A binder for this site on nicotinate-nucleotide adenylyltransferase from Endozoicomonadaceae faces a mixed surface, where tyrosines and aliphatic side chains lie among acidic and basic ones. It has to cover nonpolar area without leaving charged groups cut off from both water and a partner.

Target sequence: MSEKKKIGVFGSAFDPPTIGHYDVLKQAAPFHDEILLIPSAKHAFLKEMQPFNCRVEMINIFVKDVLIQSCRCQVTVCRIEDYLFKNSGSGGKAVYTFDLMRALEEYYKDDSVELCFIRGSDNADPDTWQRFYKASDIEKRWLIFTATERINVRSSQVRQLIAGGDIDKESSSLKHLLLPSVFEYIRSKRLYLKEVL

Starting minibinder, 90 residues: MRIRDLSPSDREELREAFVSLVDRAKERGLTLREFKRDLRRYLRPNARAYFGTDDPEDVRDATRRLAIQLYFMNADQIRRNFGYLVIFRR

Co-folded model of the target and the binder:
């Protein structure tokens, strides 16, 4: 009989996915059988993110370039937050991490699965983490994997560079912040060129 | 095993089966777990033909992995994203 499957839950806007996200996956993959990439639902009133389906497409492209696929860990995209956002009694407001983990726990309850919440070091800061809805309950109910910050790249940096015209430069610095296929997708689709910062 | 390792006719057949299963789940108001059950019922007799295995644990793992990828998509999304579906470990 096999041991429980360890399933990591990695939530982010992925707007766009970067080498920072890639590094979190490289750290987490050896400790998990599967990792779910869970793009954030659209936030009402502030249309700062690319549409959910656009971000899913970027994640699909991103995962194909991720070299940790040689690990046994399977990395997949899960659209559950969009569903929870559209169908939540929370009135279409933020999908809290606690509610996401509960929904996943319910899905897996008849499977031999152990859920782990994957967070970056920025979200592990005690002041930041304590602001998560029911943070202490999350710690008590589910495993937490905290990636160390080895690569200091944020999606906001990428978006700012694109808005400033960097992506069209011959020596674009974005080529060092994004996986190659994601860079090409953003460039060919002209994404983020006129961002409201 | 990835979807792209299937023959073209097997990919088309499986893709349209997934579309049909998801459309039916939406019509009936199935939960994600009920959809997983229906997906397993489909995959179990077909797993050897599509995936080269009828091991019950492999079918259970494939079902668990596929259901959470498929349930939240519509027919157009399934067709567009079919090649990205992950069924088994490498």
């Amino acid at each position: 009989m096999s041991e429980k499957k360890k399933i990591g839950v990695f939530g982010s806007a992925f707007d766009p996915p970067t080498i920072g996200h890639y590094d979190v996956l490289k750290q987490a993959a050896p400790f998990h059988d599967e990792i779910l990439l869970i793009p954030s639902a659209k936030h009402a009133f502030l249309k700062e993110m690319q549409p959910f389906n656009c971000r899913v497409e970027m994640i699909n492209i991103f995962v194909k370039d991720v070299l940790i696929q040689s690990c046994r860990c399977q990395v997949t995209v899960c659209r559950i937050e969009d569903y929870l956002f559209k169908n939540s009694g929370s009135g279409g407001k933020a999908v809290y991490t606690f509610d996401l983990m509960r929904a996943l726990e319910e899905y897996y309850k008849d499977d031999s699965v152990e859920l782990c919440f994957i967070r970056g070091s920025d979200n592990a800061d005690p002041d930041t983490w304590q602001r998560f809805y029911k943070a202490s309950d999350i710690e008590k109910r589910w495993l937490i994997f905290t990636a160390t910050e080895r690569i200091n790249v944020r999606s906001s940096q990428v978006r700012q560079l694109i808005a400033g015209g960097d992506i069209d430069k011959e020596s674009s610095s974005l080529k060092h912040l994004l996986l190659p296929s994601v860079f090409e997708y953003i460039r060919s689709k002209r994404l983020y060129l006129k961002e409201v910062l | 095993m990835r979807i792209r390792d299937l023959s073209p006719s097997d990919r088309e057949e499986l893709r349209e089966a997934f579309v049909s299963l998801v459309d039916r789940a939406k019509e009936r108001g199935l939960t994600l777990r009920e959809f997983k059950r229906d997906l397993r019922r489909y995959l179990r007799p077909n797993a050897r033909a599509y995936f080269g295995t009828d091991d019950p644990e492999d079918v259970r793992d494939a079902t668990r992995r596929l259901a959470i990828q498929l349930y939240f998509m519509n027919a157009d999304q399934i067709r567009r994203n079919f090649g990205y579906l992950v069924i088994f470990r490498r």

All structures and binding effects described here are computed, not measured.

In the starting model, binder helix 2 lies against target Y107. Helix 3 runs from target K5 and E34 across to Y83, and helix 4 meets target N53, N60 and K64.

## Variant 1: R37A/N81D

R37A/N81D brings a predicted gain over the start. In helix 4, N81 hydrogen-bonds to target N60, whereas D81 forms a salt bridge with target R79. Position 37 in helix 2 has no steady contact before or after. The new charge pair is a plausible cause, though neither swap is tested alone. Both are carried forward.

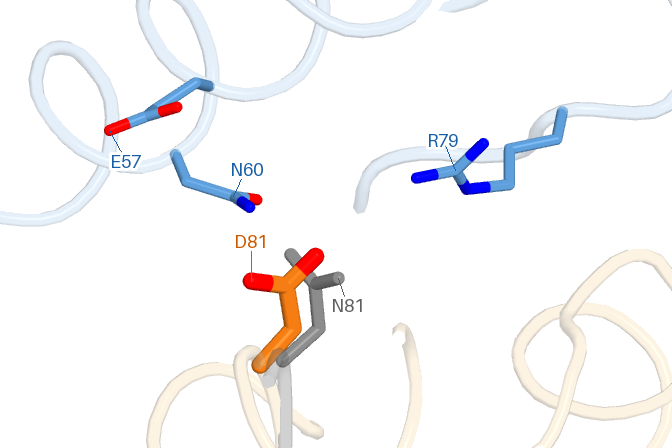
N81D beside target E57, N60 and R79, with the old side chain in gray, the new in orange and target residues in blue. These views use one predicted model apiece and draw its polar contacts as dashes; the text goes by what most predictions agree on, which may be fewer bonds.

## Variant 2: L32M/A67V

The predicted effect of L32M/A67V is strongly negative relative to the best design so far. L32 in helix 2 rests against target Y107, which A67 in helix 3 only grazes. The variant cannot be placed reliably on the target, so crowding by the branched valine is only a conjecture. Neither swap is kept.

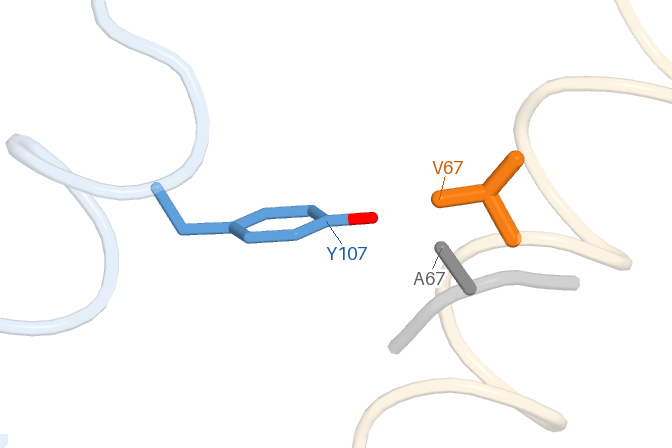
A67V with target Y107.

## Variant 3: K36L/R65Y

K36L/R65Y gives a large predicted loss and is dropped. K36 in helix 2 pairs with target D111 and hydrogen-bonds to the backbone of target Y107; leucine's side chain can do neither. In helix 3, R65 gives up its salt bridge to target E34, and the tyrosine lies against target Q74. The binder shifts, perhaps because two helices lose charged anchors together.

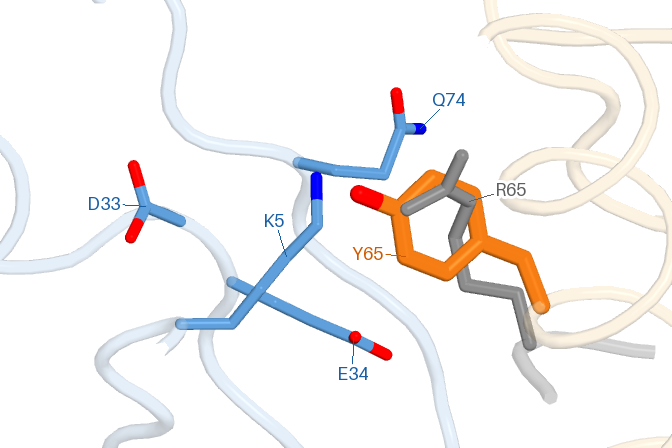
R65Y with target K5, D33, E34 and Q74.

## Variant 4: R33Y/I68L

With R33Y/I68L, predicted binding is essentially unchanged. In helix 2, salt bridges from R33 to target E106 and D110 give way to a tyrosine hydrogen bond to D110, and a positive charge near target K109 disappears. In helix 3, L68 retains target C78 and Y107 and also reaches L36 and L104. Added nonpolar contact may offset the lost charge pairs. The swaps are not retained.

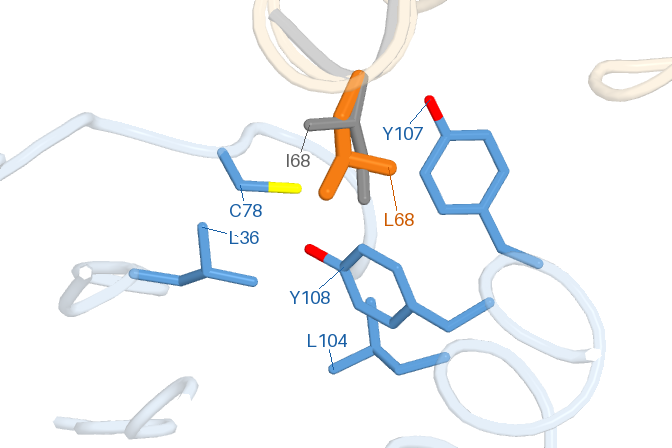
I68L among target L36, C78, L104, Y107 and Y108.

## Variant 5: R64H/Y71L

A large predicted loss follows R64H/Y71L, both in helix 3. In the best design so far, R64 pairs with target E34 and lies along Y107, Y108 and D111, while binder Y71 meets target Y83. Histidine is shorter than arginine and mostly neutral, and leucine has no aromatic ring. Either difference could matter, but there is no dependable bound model to inspect. Both swaps are discarded.

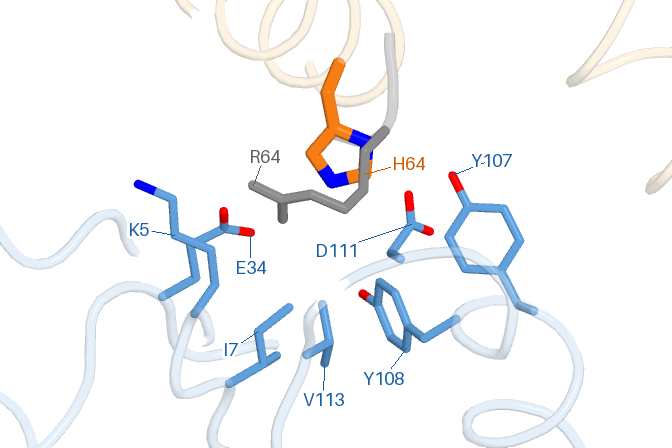
R64H, with the variant superposed on the earlier pose, near target E34, Y107, Y108 and D111.

## Variant 6: R64K/R65L

For R64K/R65L in helix 3, the predicted effect is strongly negative. K64 holds none of the arginine's contacts, and L65 only brushes target E34, so neither salt bridge to that glutamate survives. Binder D61 also loses its pairing with target K5. Positive charge alone seems insufficient to hold the contacts at position 64, although the loss cannot be assigned to one swap. Both arginines stay.

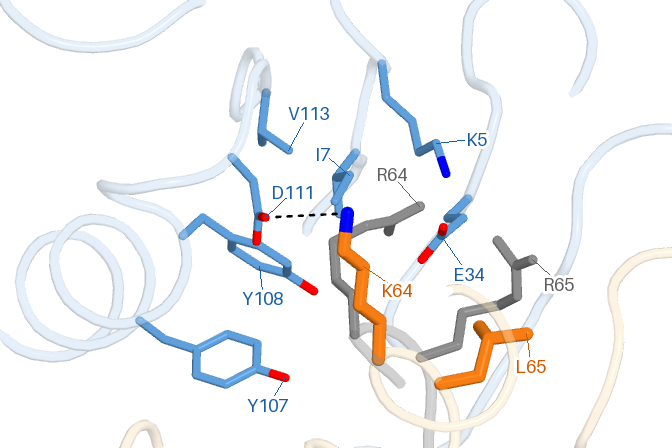
R64K/R65L with target residues including K5, E34, Y108 and D111.

## Variant 7: Q77E/R80A

Q77E/R80A in helix 4 has a neutral predicted effect. E77 trades the glutamine's hydrogen bond to target N53 for a salt bridge with target R79, and A80 removes a positive charge near that same arginine. The electrostatics look favorable, so the contacts do not readily explain the lack of a gain. The pair is set aside.

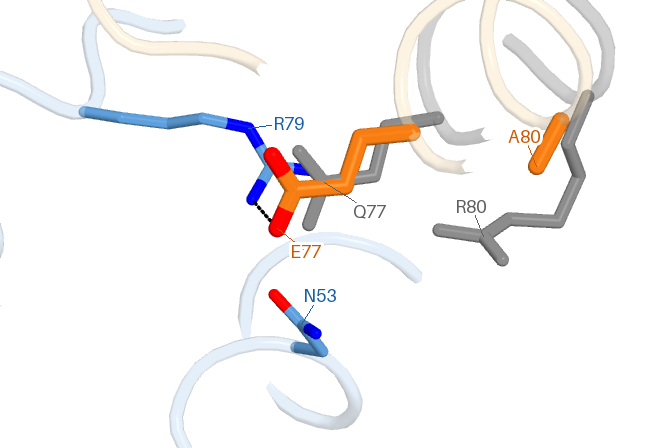
Q77E/R80A with target N53 and R79.

## Variant 8: L32Y/Q77E

The predicted effect of L32Y/Q77E is positive, and this variant becomes the best design so far. Y32 in helix 2 lies against target Y107, as leucine did, but offers an aromatic ring. E77 again pairs with target R79, despite the nearby negative charge of target D82. Elsewhere, binder I68 gains contact with target L36, L104 and Y108, while binder R33 loses its bridge to target E106.

Q77E gave no predicted gain alongside R80A, which suggests a role for Y32, perhaps through a closer seating of helix 3. Neither swap is isolated, however.

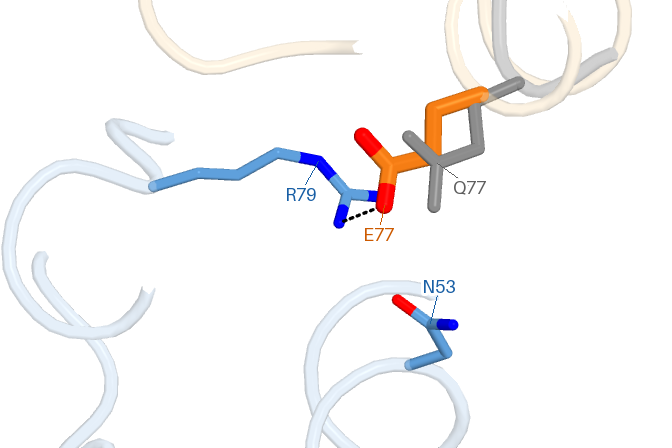
Q77E with target N53 and R79.

## Variant 9: Q69L/F72V

Q69L/F72V in helix 3 produces a large predicted loss and is not kept. Q69 touches target T76, and F72 spreads across target C78, R79, I80, Y83 and Y107. Valine is probably too small to fill the ring's place, but the variant has no trustworthy pose, and Q69L may contribute.

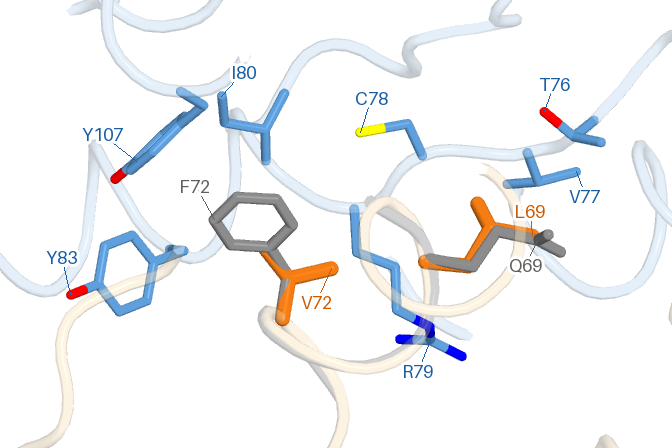
Q69L/F72V, with the variant overlaid on the earlier pose, near target T76, C78, R79, I80, Y83 and Y107.

## Variant 10: D10E/D23R

D10E/D23R leaves predicted binding about where it was. Neither helix 1 position makes steady target contact with either side chain, which may be why even a charge reversal is tolerated. The bridge from binder D61 to target K5 disappears without evident cost. The best design so far stands.

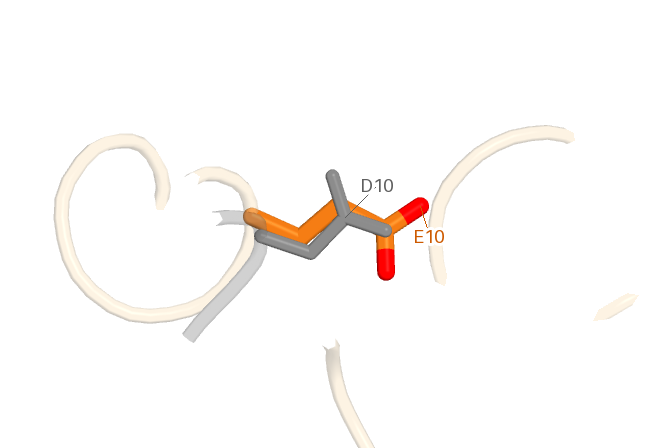
D10E, with no target residue near enough to draw.

## Variant 11: R41A/L85I

No appreciable predicted change comes from R41A/L85I. Position 41 in helix 2 and position 85 in a loop have no lasting target contact before or after, so there appears to be little at stake. Neither swap is adopted.

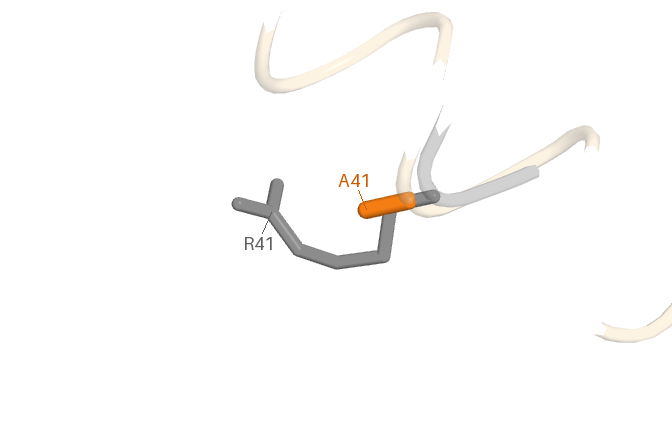
R41A, with no target residue within drawing distance.

## Variant 12: R4K/D10E

The predicted effect of R4K/D10E is neutral. Loop residue R4 sits near the like charge of target K64, whereas K4 has no steady contact, and position 10 remains uninvolved. Any repulsion relieved seems minor, and the swaps are left behind.

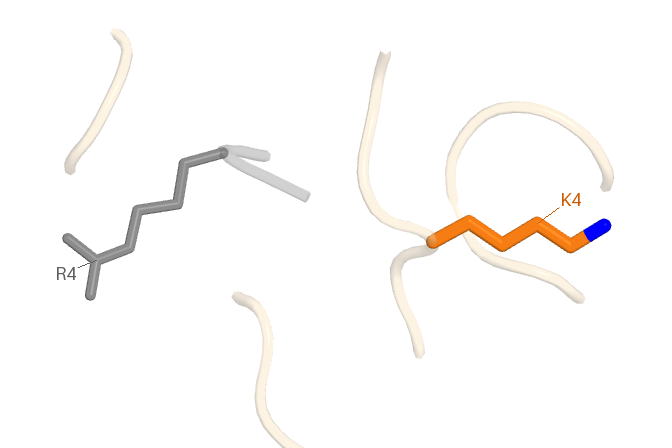
R4K, with the old binder superposed on the new pose and no target residue close enough to show.

## Variant 13: R4E/R65H

R4E/R65H yields neither a predicted gain nor a loss. E4 finds no target partner. In helix 3, H65 replaces the salt bridge to target E34 with a hydrogen bond and also touches target Q74. A polar link to E34 may therefore suffice here. Tyrosine and leucine made no such link, though their companion swaps cloud the comparison. The variant is not carried forward.

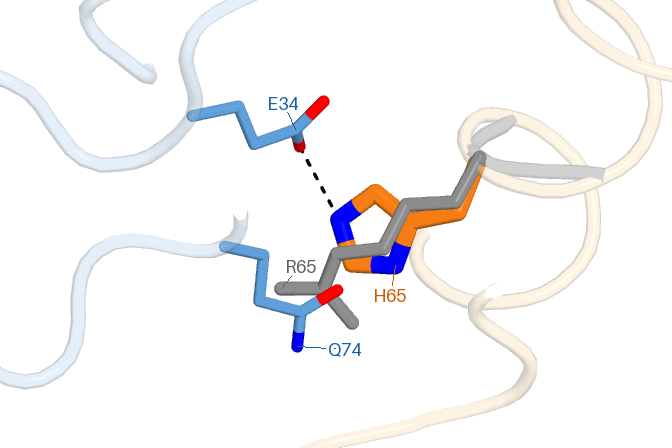
R65H with target E34 and Q74.

## Variant 14: R2A/Y84F

Predicted binding holds level with R2A/Y84F. Loop residue R2 only skims target Q74, and alanine loses that touch. In helix 4, F84 stays against target N60 but lacks the tyrosine's contact with target K64, suggesting that the hydroxyl adds little. The best design so far is unchanged.

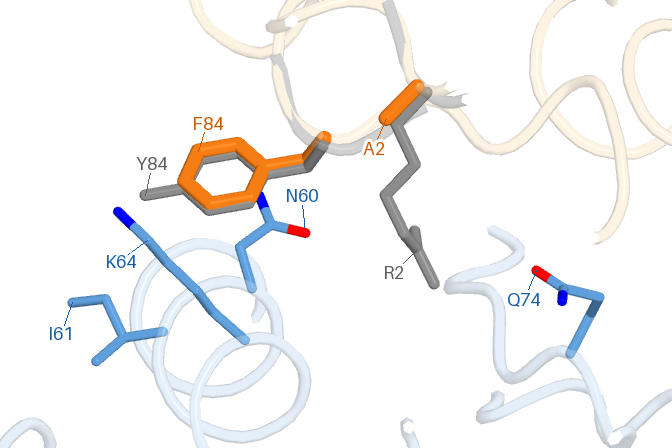
R2A/Y84F with target N60, I61, K64 and Q74.

## Variant 15: E77D/R80F

E77D/R80F in helix 4 results in a predicted loss and is rejected. The shorter D77 still pairs with target R79, and F80 removes a like charge near it without making steady contact. These local changes do not explain the result. Binder I68 loses target L36 and binder V86 loses target Q74, so altered seating may be involved, although new contacts also appear elsewhere.

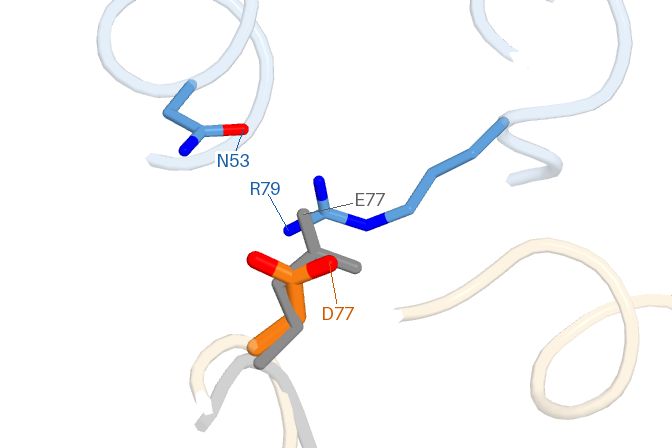
E77D with target N53 and R79.

## Variant 16: I68W/Y71Q

For I68W/Y71Q in helix 3, the predicted effect is negative. W68 keeps target L36 and Y108, reaches I7 and V113 and hydrogen-bonds to D111, but loses L104 and Y107. Q71 touches target Y108 instead of Y83. The new contacts apparently do not repay those surrendered, and neither swap is kept.

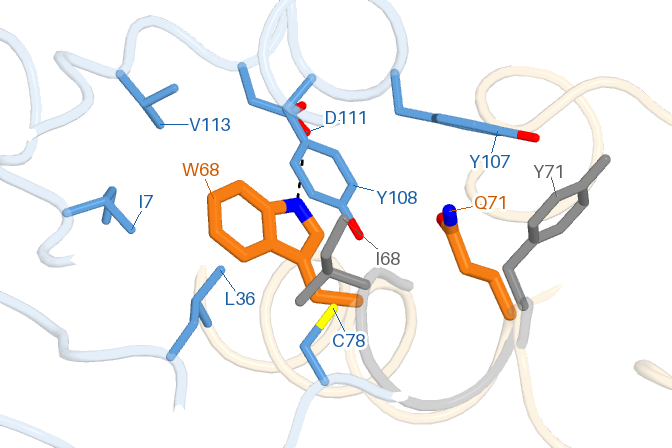
I68W/Y71Q among target I7, L36, Y107, Y108, D111 and V113.

## The final design and what this target favors

The best design overall is variant 8, which carries L32Y/R37A/Q77E/N81D. It shows a predicted gain over the start, and its interface is modelled with confidence.

Final sequence: MRIRDLSPSDREELREAFVSLVDRAKERGLTYREFKADLRRYLRPNARAYFGTDDPEDVRDATRRLAIQLYFMNADEIRRDFGYLVIFRR

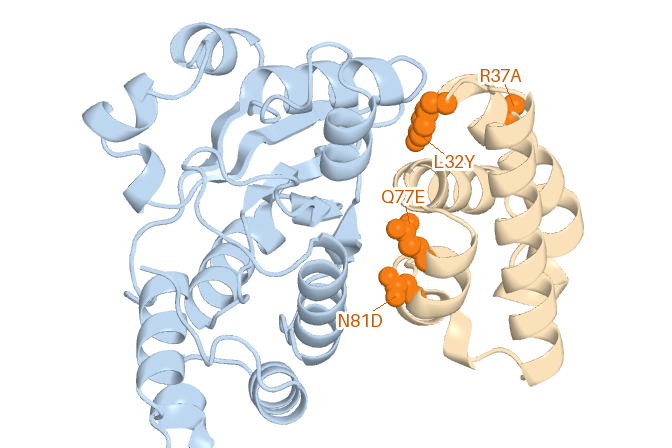
The whole final complex, with the target in pale blue, the binder in pale orange and side chains that differ from the start as orange spheres.

The predictions favor a nonpolar center on binder helix 3. This means a medium-sized aliphatic residue at 68 against target L36, L104 and Y107, and aromatic rings at 71 and 72 around target Y83. Binder Y32 adds a ring against target Y107, and binder position 67 stays small.

Around that center, they favor complementary charges: binder K36 for target D111, binder R64 for target E34, and acids at binder 77 and 81 for target R79. Binder position 65 accepts arginine or histidine, each making a polar link to target E34. Swaps tried at binder positions 2, 4, 10, 23, 41 and 85 make little predicted difference.

The predictions argue against stripping the polar partners from target E34 and D111, replacing the binder's rings at 71 or 72, enlarging A67 or placing tryptophan at 68. Because every variant combines two swaps, each single-position preference remains an inference.